User: The target is a nucleotidyltransferase domain-containing protein from Marinobacter: MNFGHIIKKMKTEIESCLSGKSNLLAVYGFGSFFRGSNSYSDIDLLVVCRDNSDDALELYYHVLRNLHFKEISTDVPIDITFLSLSEFESQPLRDMAELVPLWRHQ

The starting design is an 80-residue minibinder: SEEEEKAVEAAFETVEDVLKNNPVDISDDEAVEELFEKIEKEAEEMKDKYDDPELFERFLEMIQLLKGKLLKFIDRKKRQ

In silico complex, binder last:
């Protein structure tokens, strides 16, 4: 399965997992996997939510439970960074200079 | 194996049920401590559901992994 097909499958699974969650705004990929490296040690995802409301912990857990890309990540962990919009806009993110858009709330 | 997958899924369900039944303000340290105590209590009550102690150990291993991820999330939010 080539990289383009992998990304398409990831986008489909993310849409299925997150549709209807109005507090989730976007998901991006970053790090060596999304740069096409053959030497990645994990798959890095950035999830952006609207705010850190009282449901933030349950929302994080929903993403954690349901977003695991079974066909892609059998041997490496998925590393989820979960930020509010204000945190995303204000944080200097060393390894996030090139974000790959995977999903956006419509 | 199917049995190991069921044990992992049961761990996810156990944590989910606790979270749904106990909404918590993550800035409230006492409420967070109580939440994790409830996760431990619910997990230990599952011991009687497993004839094979290796399956219960797999379940508990997953419980500890999930608790660690929740604690890491909470700790990150408190630093912001």
């Amino acid at each position: 399965m080539n990289f383009g097909h992998i990304i398409k499958k990831m986008k489909t699974e993310i849409e299925s997992c997150l549709s209807g969650k109005s507090n989730l705004l976007a998901v991006y990929g970053f790090g060596s996997f999304f740069r096409g490296s053959n030497s990645y040690s994990d798959i890095d995802l950035l999830v952006v939510c609207r705010d850190n409301s009282d449901d933030a912990l349950e929302l994080y857990y929903h993403v954690l439970r349901n977003l695991h890309f079974k066909e892609i990540s059998t041997d490496v962990p998925i590393d989820i960074t979960f930020l509010s919009l204000s945190e995303f806009e204000s944080q200097p993110l060393r390894d996030m200079a090139e974000l790959v858009p995977l999903w956006r709330h419509q | 194996s199917e049995e190991e997958e069921k044990a992992v899924e049961a761990a996810f369900e156990t944590v989910e049920d606790v979270l749904k039944n106990n909404p918590v303000d993550i800035s409230d340290d006492e409420a967070v401590e109580e939440l994790f105590e409830k996760i431990e209590k619910e997990a230990e009550e599952m011991k009687d559901k497993y004839d094979d102690p290796e399956l219960f150990e797999r379940f508990l291993e997953m419980i500890q992994l999930l608790k660690g991820k929740l604690l890491k999330f909470i700790d990150r939010k408190k630093r912001q």

Where do they meet?

Reply: The binder's first and third helices lie against a target helix bearing Leu57, Tyr60, Tyr61 and Arg65, and reach the target's Asn52, Phe82 and Glu87. All structures and binding effects here are computed predictions, not experimental measurements.

User: The first trial changes binder phenylalanine 12 to tyrosine and leucine 19 to isoleucine, both in the first helix. Phe12 touches target Tyr61 and Arg65, while Leu19 rests on Leu57 and Tyr61. What happens?

Reply: Predicted affinity rises, making this the best design so far. Tyr12 also reaches target His68, and Ile19 trades Leu57 for Glu58. Either could improve the fit.

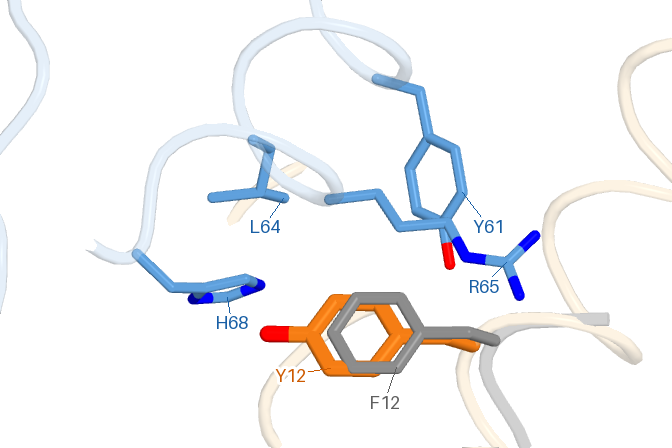
Phenylalanine 12 to tyrosine near target Tyr61, Arg65 and His68, with the old side chain gray, the new orange and the target blue. Dashes in these pictures mark polar contacts in a single prediction; only those that persist from model to model count as bonds in the text.

User: Building on that, what about leucine 35 to aspartate and leucine 70 to tryptophan? Leu35, in the second helix, grazes target Leu57; Leu70, in the third, contacts Tyr60.

Reply: Predicted affinity falls sharply, and no reliable pose emerges. Charge at 35 or bulk at 70 may disrupt hydrophobic packing.

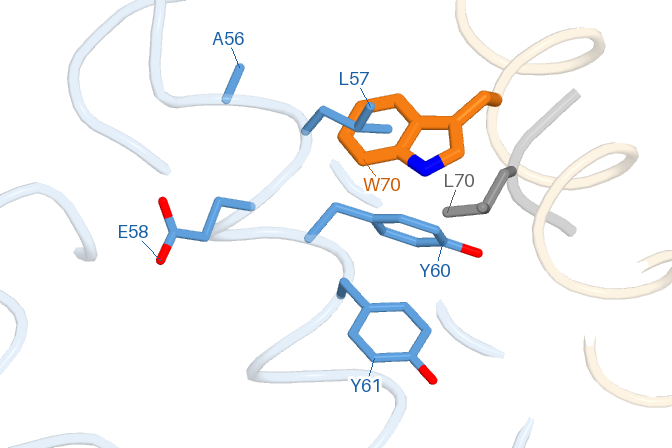
Leucine 70 to tryptophan, overlaid on the earlier pose near target Leu57, Tyr60 and Tyr61.

User: And glutamate 16 to lysine with lysine 77 to arginine? In the first and third helices, they form salt bridges with target Arg65 and Glu87, respectively.

Reply: The pair brings a large fall in predicted affinity. Arg77 keeps its bridge, but Lys16 puts positive charge beside Arg65. Repulsion is a likely cause, though neither substitution is tried alone.

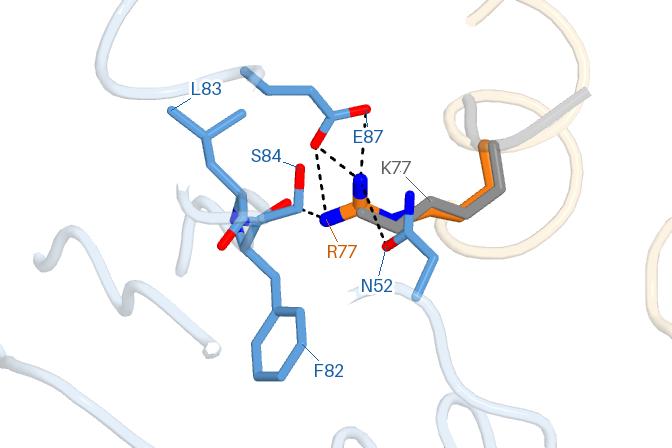
Lysine 77 to arginine beside target Asn52, Phe82 and Glu87.

User: Take leucine 66 to glutamate and leucine 70 to isoleucine, in the third helix. Leu66 brushes target Tyr61 and Leu64; Leu70 rests on Tyr60.

Reply: Predicted affinity rises, so both carry forward. Glu66 hydrogen-bonds to Tyr61 and forms a salt bridge with Arg65, while Ile70 settles against Leu57 and Tyr61. These gains plausibly outweigh the loss of binder Glu9's bridge to Arg65 and some Tyr12 contacts.

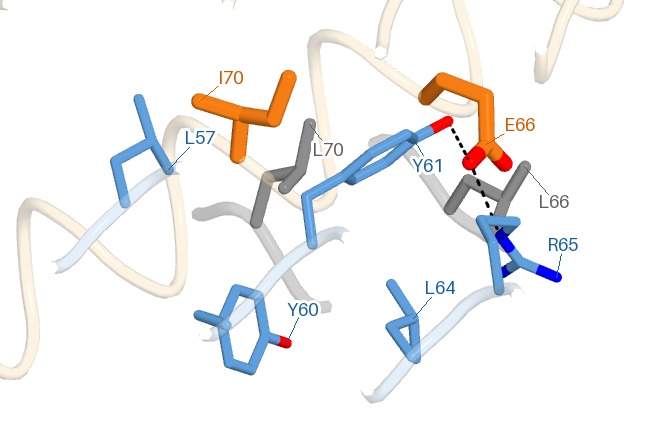
Leucine 66 to glutamate and leucine 70 to isoleucine, facing target Leu57, Tyr61 and Arg65.

User: What about arginine 76 to glutamine? This third-helix arginine only skims target Tyr60.

Reply: Against the updated design, predicted affinity falls. Gln76 makes no lasting target contact, but so small a difference hardly explains the result.

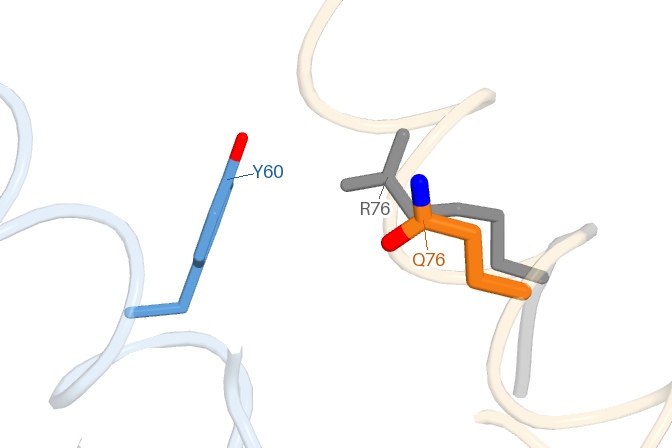
Arginine 76 to glutamine near target Tyr60.

User: Next is glutamate 16 to arginine with leucine 35 to serine. Glu16 now lies on target Tyr61 and hydrogen-bonds to His62 and Asn66; Leu35 grazes Leu57.

Reply: Predicted affinity falls steeply, leaving the pose uncertain. Arg16 could repel target Arg65, and Ser35 gives up a hydrophobic side chain. Either might be responsible.

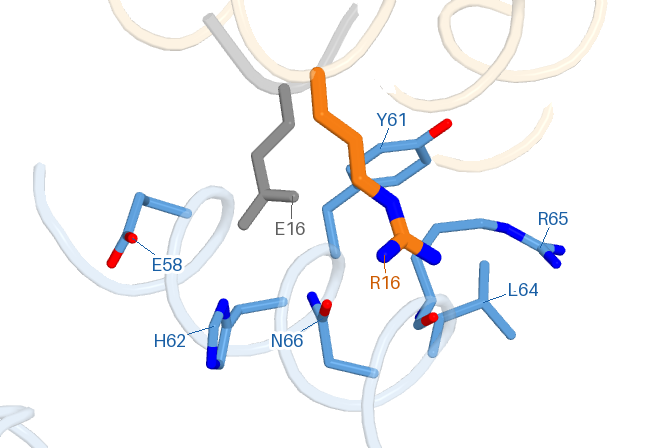
Glutamate 16 to arginine, overlaid on the earlier pose near target His62, Arg65 and Asn66.

User: How does leucine 35 to phenylalanine fare, given leucine's marginal contact with target Leu57?

Reply: It makes predicted affinity fall. Phe35 does pack against Leu57, but binder Glu16 loses its bond to His62 and Glu66 its bridge to Arg65, even as other polar contacts form. The ring may nudge the helices out of position.

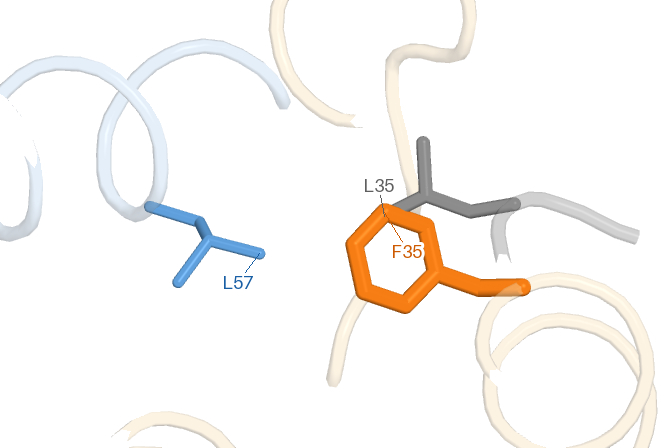
Leucine 35 to phenylalanine beside target Leu57.

User: And leucine 35 to arginine, at that same light contact?

Reply: The fall in predicted affinity is large, with no dependable pose. Since every replacement tried here accompanies a loss, leucine's size and hydrophobicity may support the binder's own fold.

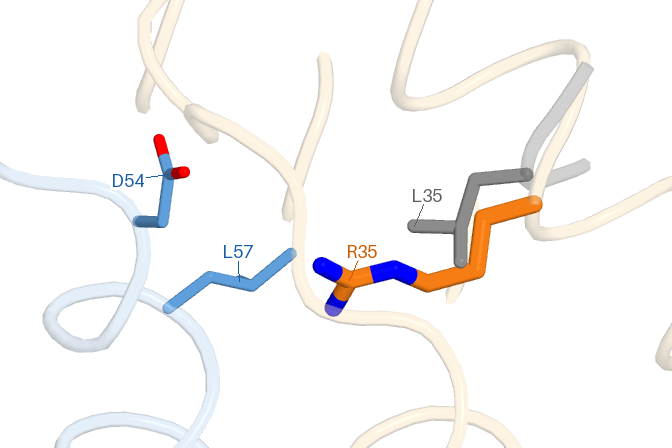
Leucine 35 to arginine, overlaid on the earlier pose near target Asp54 and Leu57.

User: Consider tyrosine 12 to aspartate and aspartate 25 to asparagine. Tyr12 leans on target Arg65; Asp25, in a loop, has a backbone hydrogen bond with Asp54.

Reply: Predicted affinity falls. Asp12 touches Arg65 without forming a salt bridge, and Asn25 only brushes Asn52 and Asp54. Losing the ring or the loop's hydrogen bond could account for it.

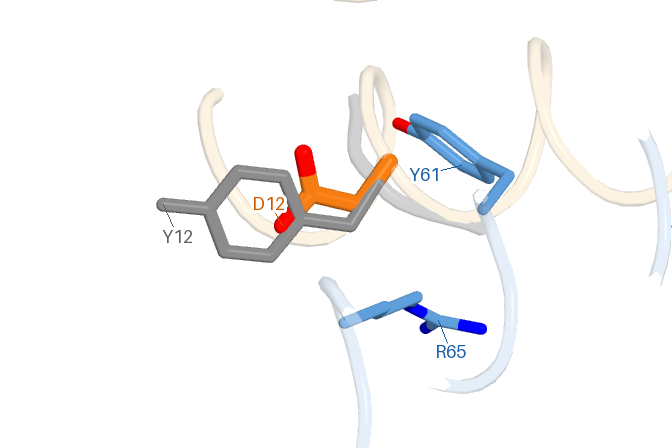
Tyrosine 12 to aspartate near target Tyr61 and Arg65.

User: What of isoleucine 26 to alanine with lysine 77 to glutamate? Ile26, in the loop, skims target Leu57; Lys77 contacts Asn52, Phe82's backbone and Glu87.

Reply: Here predicted affinity falls a long way, and the binder's placement is doubtful. Glu77 would face Glu87 with like charge, although trimming Ile26 may also matter.

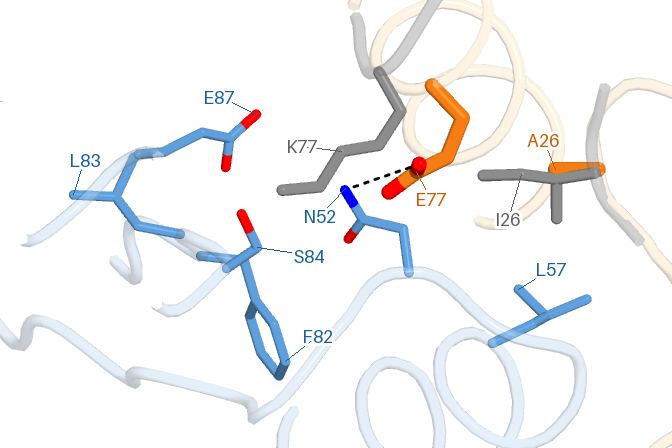
Isoleucine 26 to alanine and lysine 77 to glutamate, near target Leu57, Phe82 and Glu87.

User: Then isoleucine 19 to tyrosine and glutamine 80 to asparagine? Ile19 nestles among target Leu57, Glu58 and Tyr61; Gln80, at the binder's end, touches Glu87.

Reply: Predicted affinity falls heavily, without a trustworthy pose. Tyrosine may be too big for that space, but the shorter Asn80 could contribute.

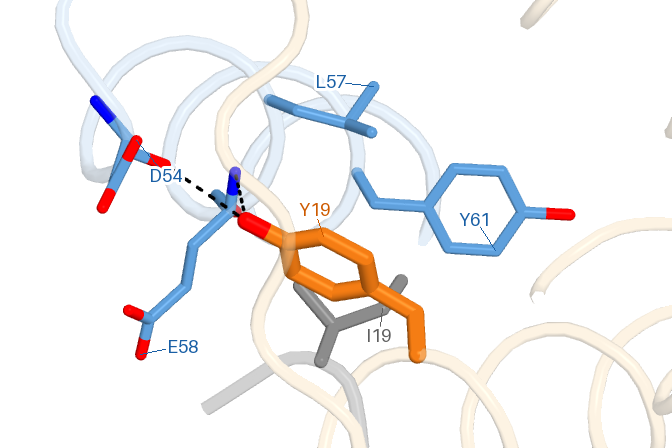
Isoleucine 19 to tyrosine among target Leu57, Glu58 and Tyr61.

User: What about glutamate 16 to isoleucine with lysine 77 to leucine? Glu16 bonds to target His62 and Asn66, Lys77 to Phe82 and Glu87.

Reply: A steep fall in predicted affinity follows, and the pose is unresolved. Neither hydrocarbon side chain can make those polar bonds, which probably explains it.

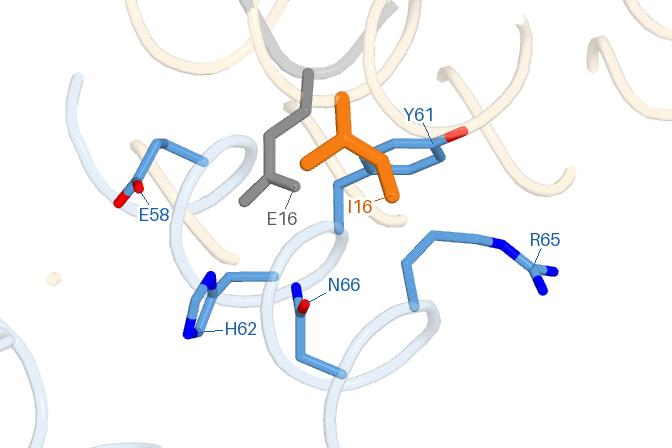
Glutamate 16 to isoleucine, overlaid on the earlier pose near target Tyr61, His62 and Asn66.

User: Another trial pairs glutamate 16 to histidine with arginine 76 to alanine. Glu16 has those same bonds, and Arg76 skims target Tyr60.

Reply: Predicted affinity falls markedly. His16 hydrogen-bonds to target Glu58 instead of His62 and Asn66, Ala76 has no steady partner, and binder Glu66 loses its bridge to Arg65. Both substitutions may cost something, since replacing Arg76 alone is also unfavorable.

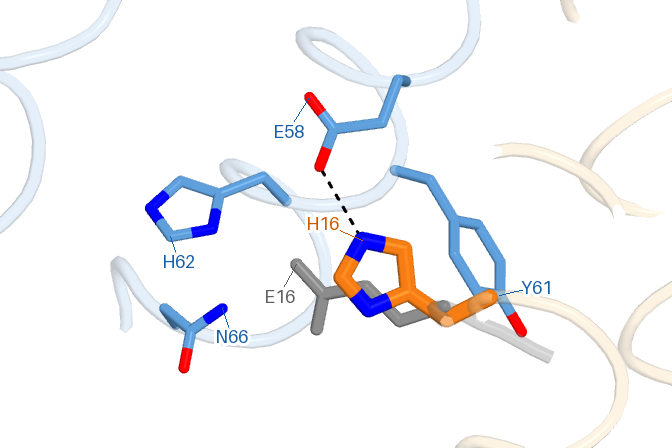
Glutamate 16 to histidine near target Glu58, His62 and Asn66.

User: And lysine 20 to isoleucine, where the first helix meets target Glu58?

Reply: The result is a fall in predicted affinity. Ile20 still touches Glu58, but presumably lacks lysine's attraction to that acid. Binder Glu9 also replaces Glu66 in bridging to Arg65.

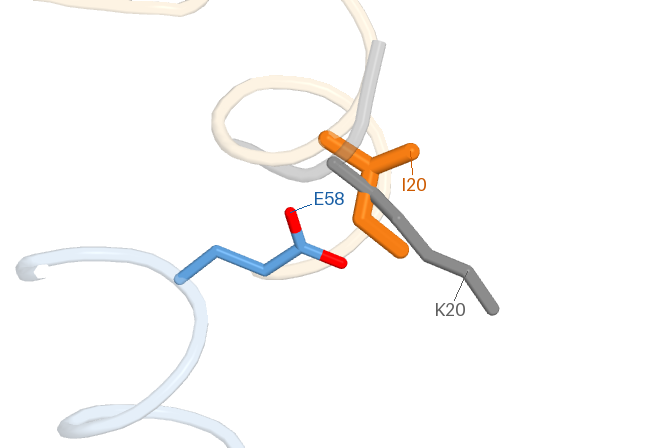
Lysine 20 to isoleucine beside target Glu58.

User: How about valine 15 to methionine with isoleucine 70 to aspartate? Both touch target Tyr61, and Ile70 also covers Leu57.

Reply: Predicted affinity falls drastically, and no convincing pose remains. Burying aspartate against that hydrophobic patch is probably costly, while the longer Met15 might crowd Tyr61.

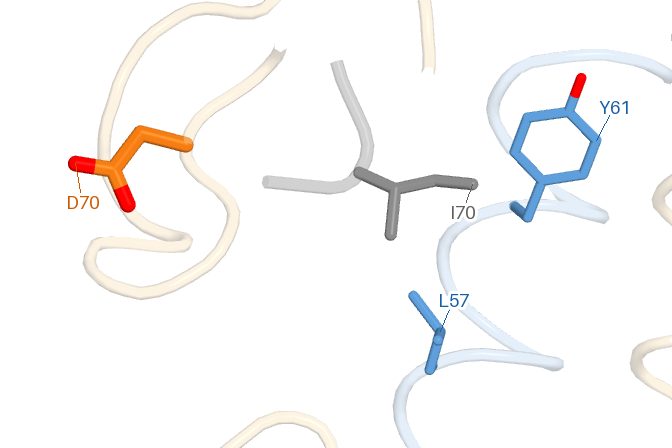
Isoleucine 70 to aspartate, overlaid on the earlier pose near target Leu57 and Tyr61.

User: What does serine 27 to tyrosine do? This loop serine has no steady target contact.

Reply: With it, predicted affinity rises, and the substitution is kept. Tyr27 hydrogen-bonds to target Asn52, as binder Lys77 now does again. The longer side chain apparently spans a gap that serine cannot.

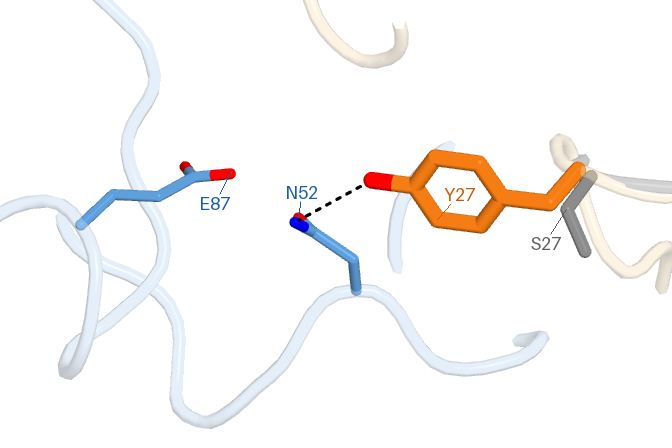
Serine 27 to tyrosine near target Asn52 and Glu87.

User: Which design is best overall?

Reply: The one carrying Tyr12, Ile19, Tyr27, Glu66 and Ile70: SEEEEKAVEAAYETVEDVIKNNPVDIYDDEAVEELFEKIEKEAEEMKDKYDDPELFERFLEMIQLEKGKILKFIDRKKRQ

Its predicted affinity is far above the starting design's, and its interface is modelled with confidence.

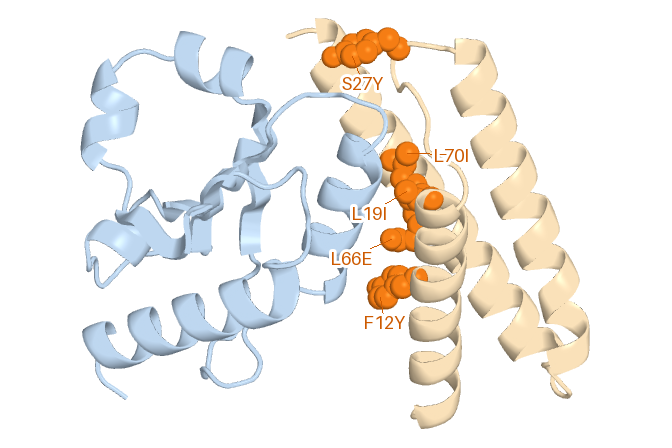
The final complex, with the target pale blue, the binder pale orange and the substituted side chains as orange spheres.

User: So what does this target want from a binder?

Reply: The predictions favor a hydrophobic center, with binder Val15, Ile19, Ile70 and Phe73 covering target Leu57, Tyr60, Tyr61 and Phe82. Around it they favor matched polar partners: Glu16 for target His62 and Asn66, Glu66 for Tyr61 and Arg65, Lys20 near Glu58, Lys77 for Phe82's backbone and Glu87, and Tyr27 for Asn52. Tyr12 rests on target Arg65 and Asp25 bonds with Asp54, while Leu35 and Arg76 are worth keeping despite little contact.

They disfavor large rings or charge at binder positions 19 and 70 where tried, positive charge at 16, and acidic or hydrophobic residues at 77. Those warnings come from paired substitutions, so each position's share remains an inference.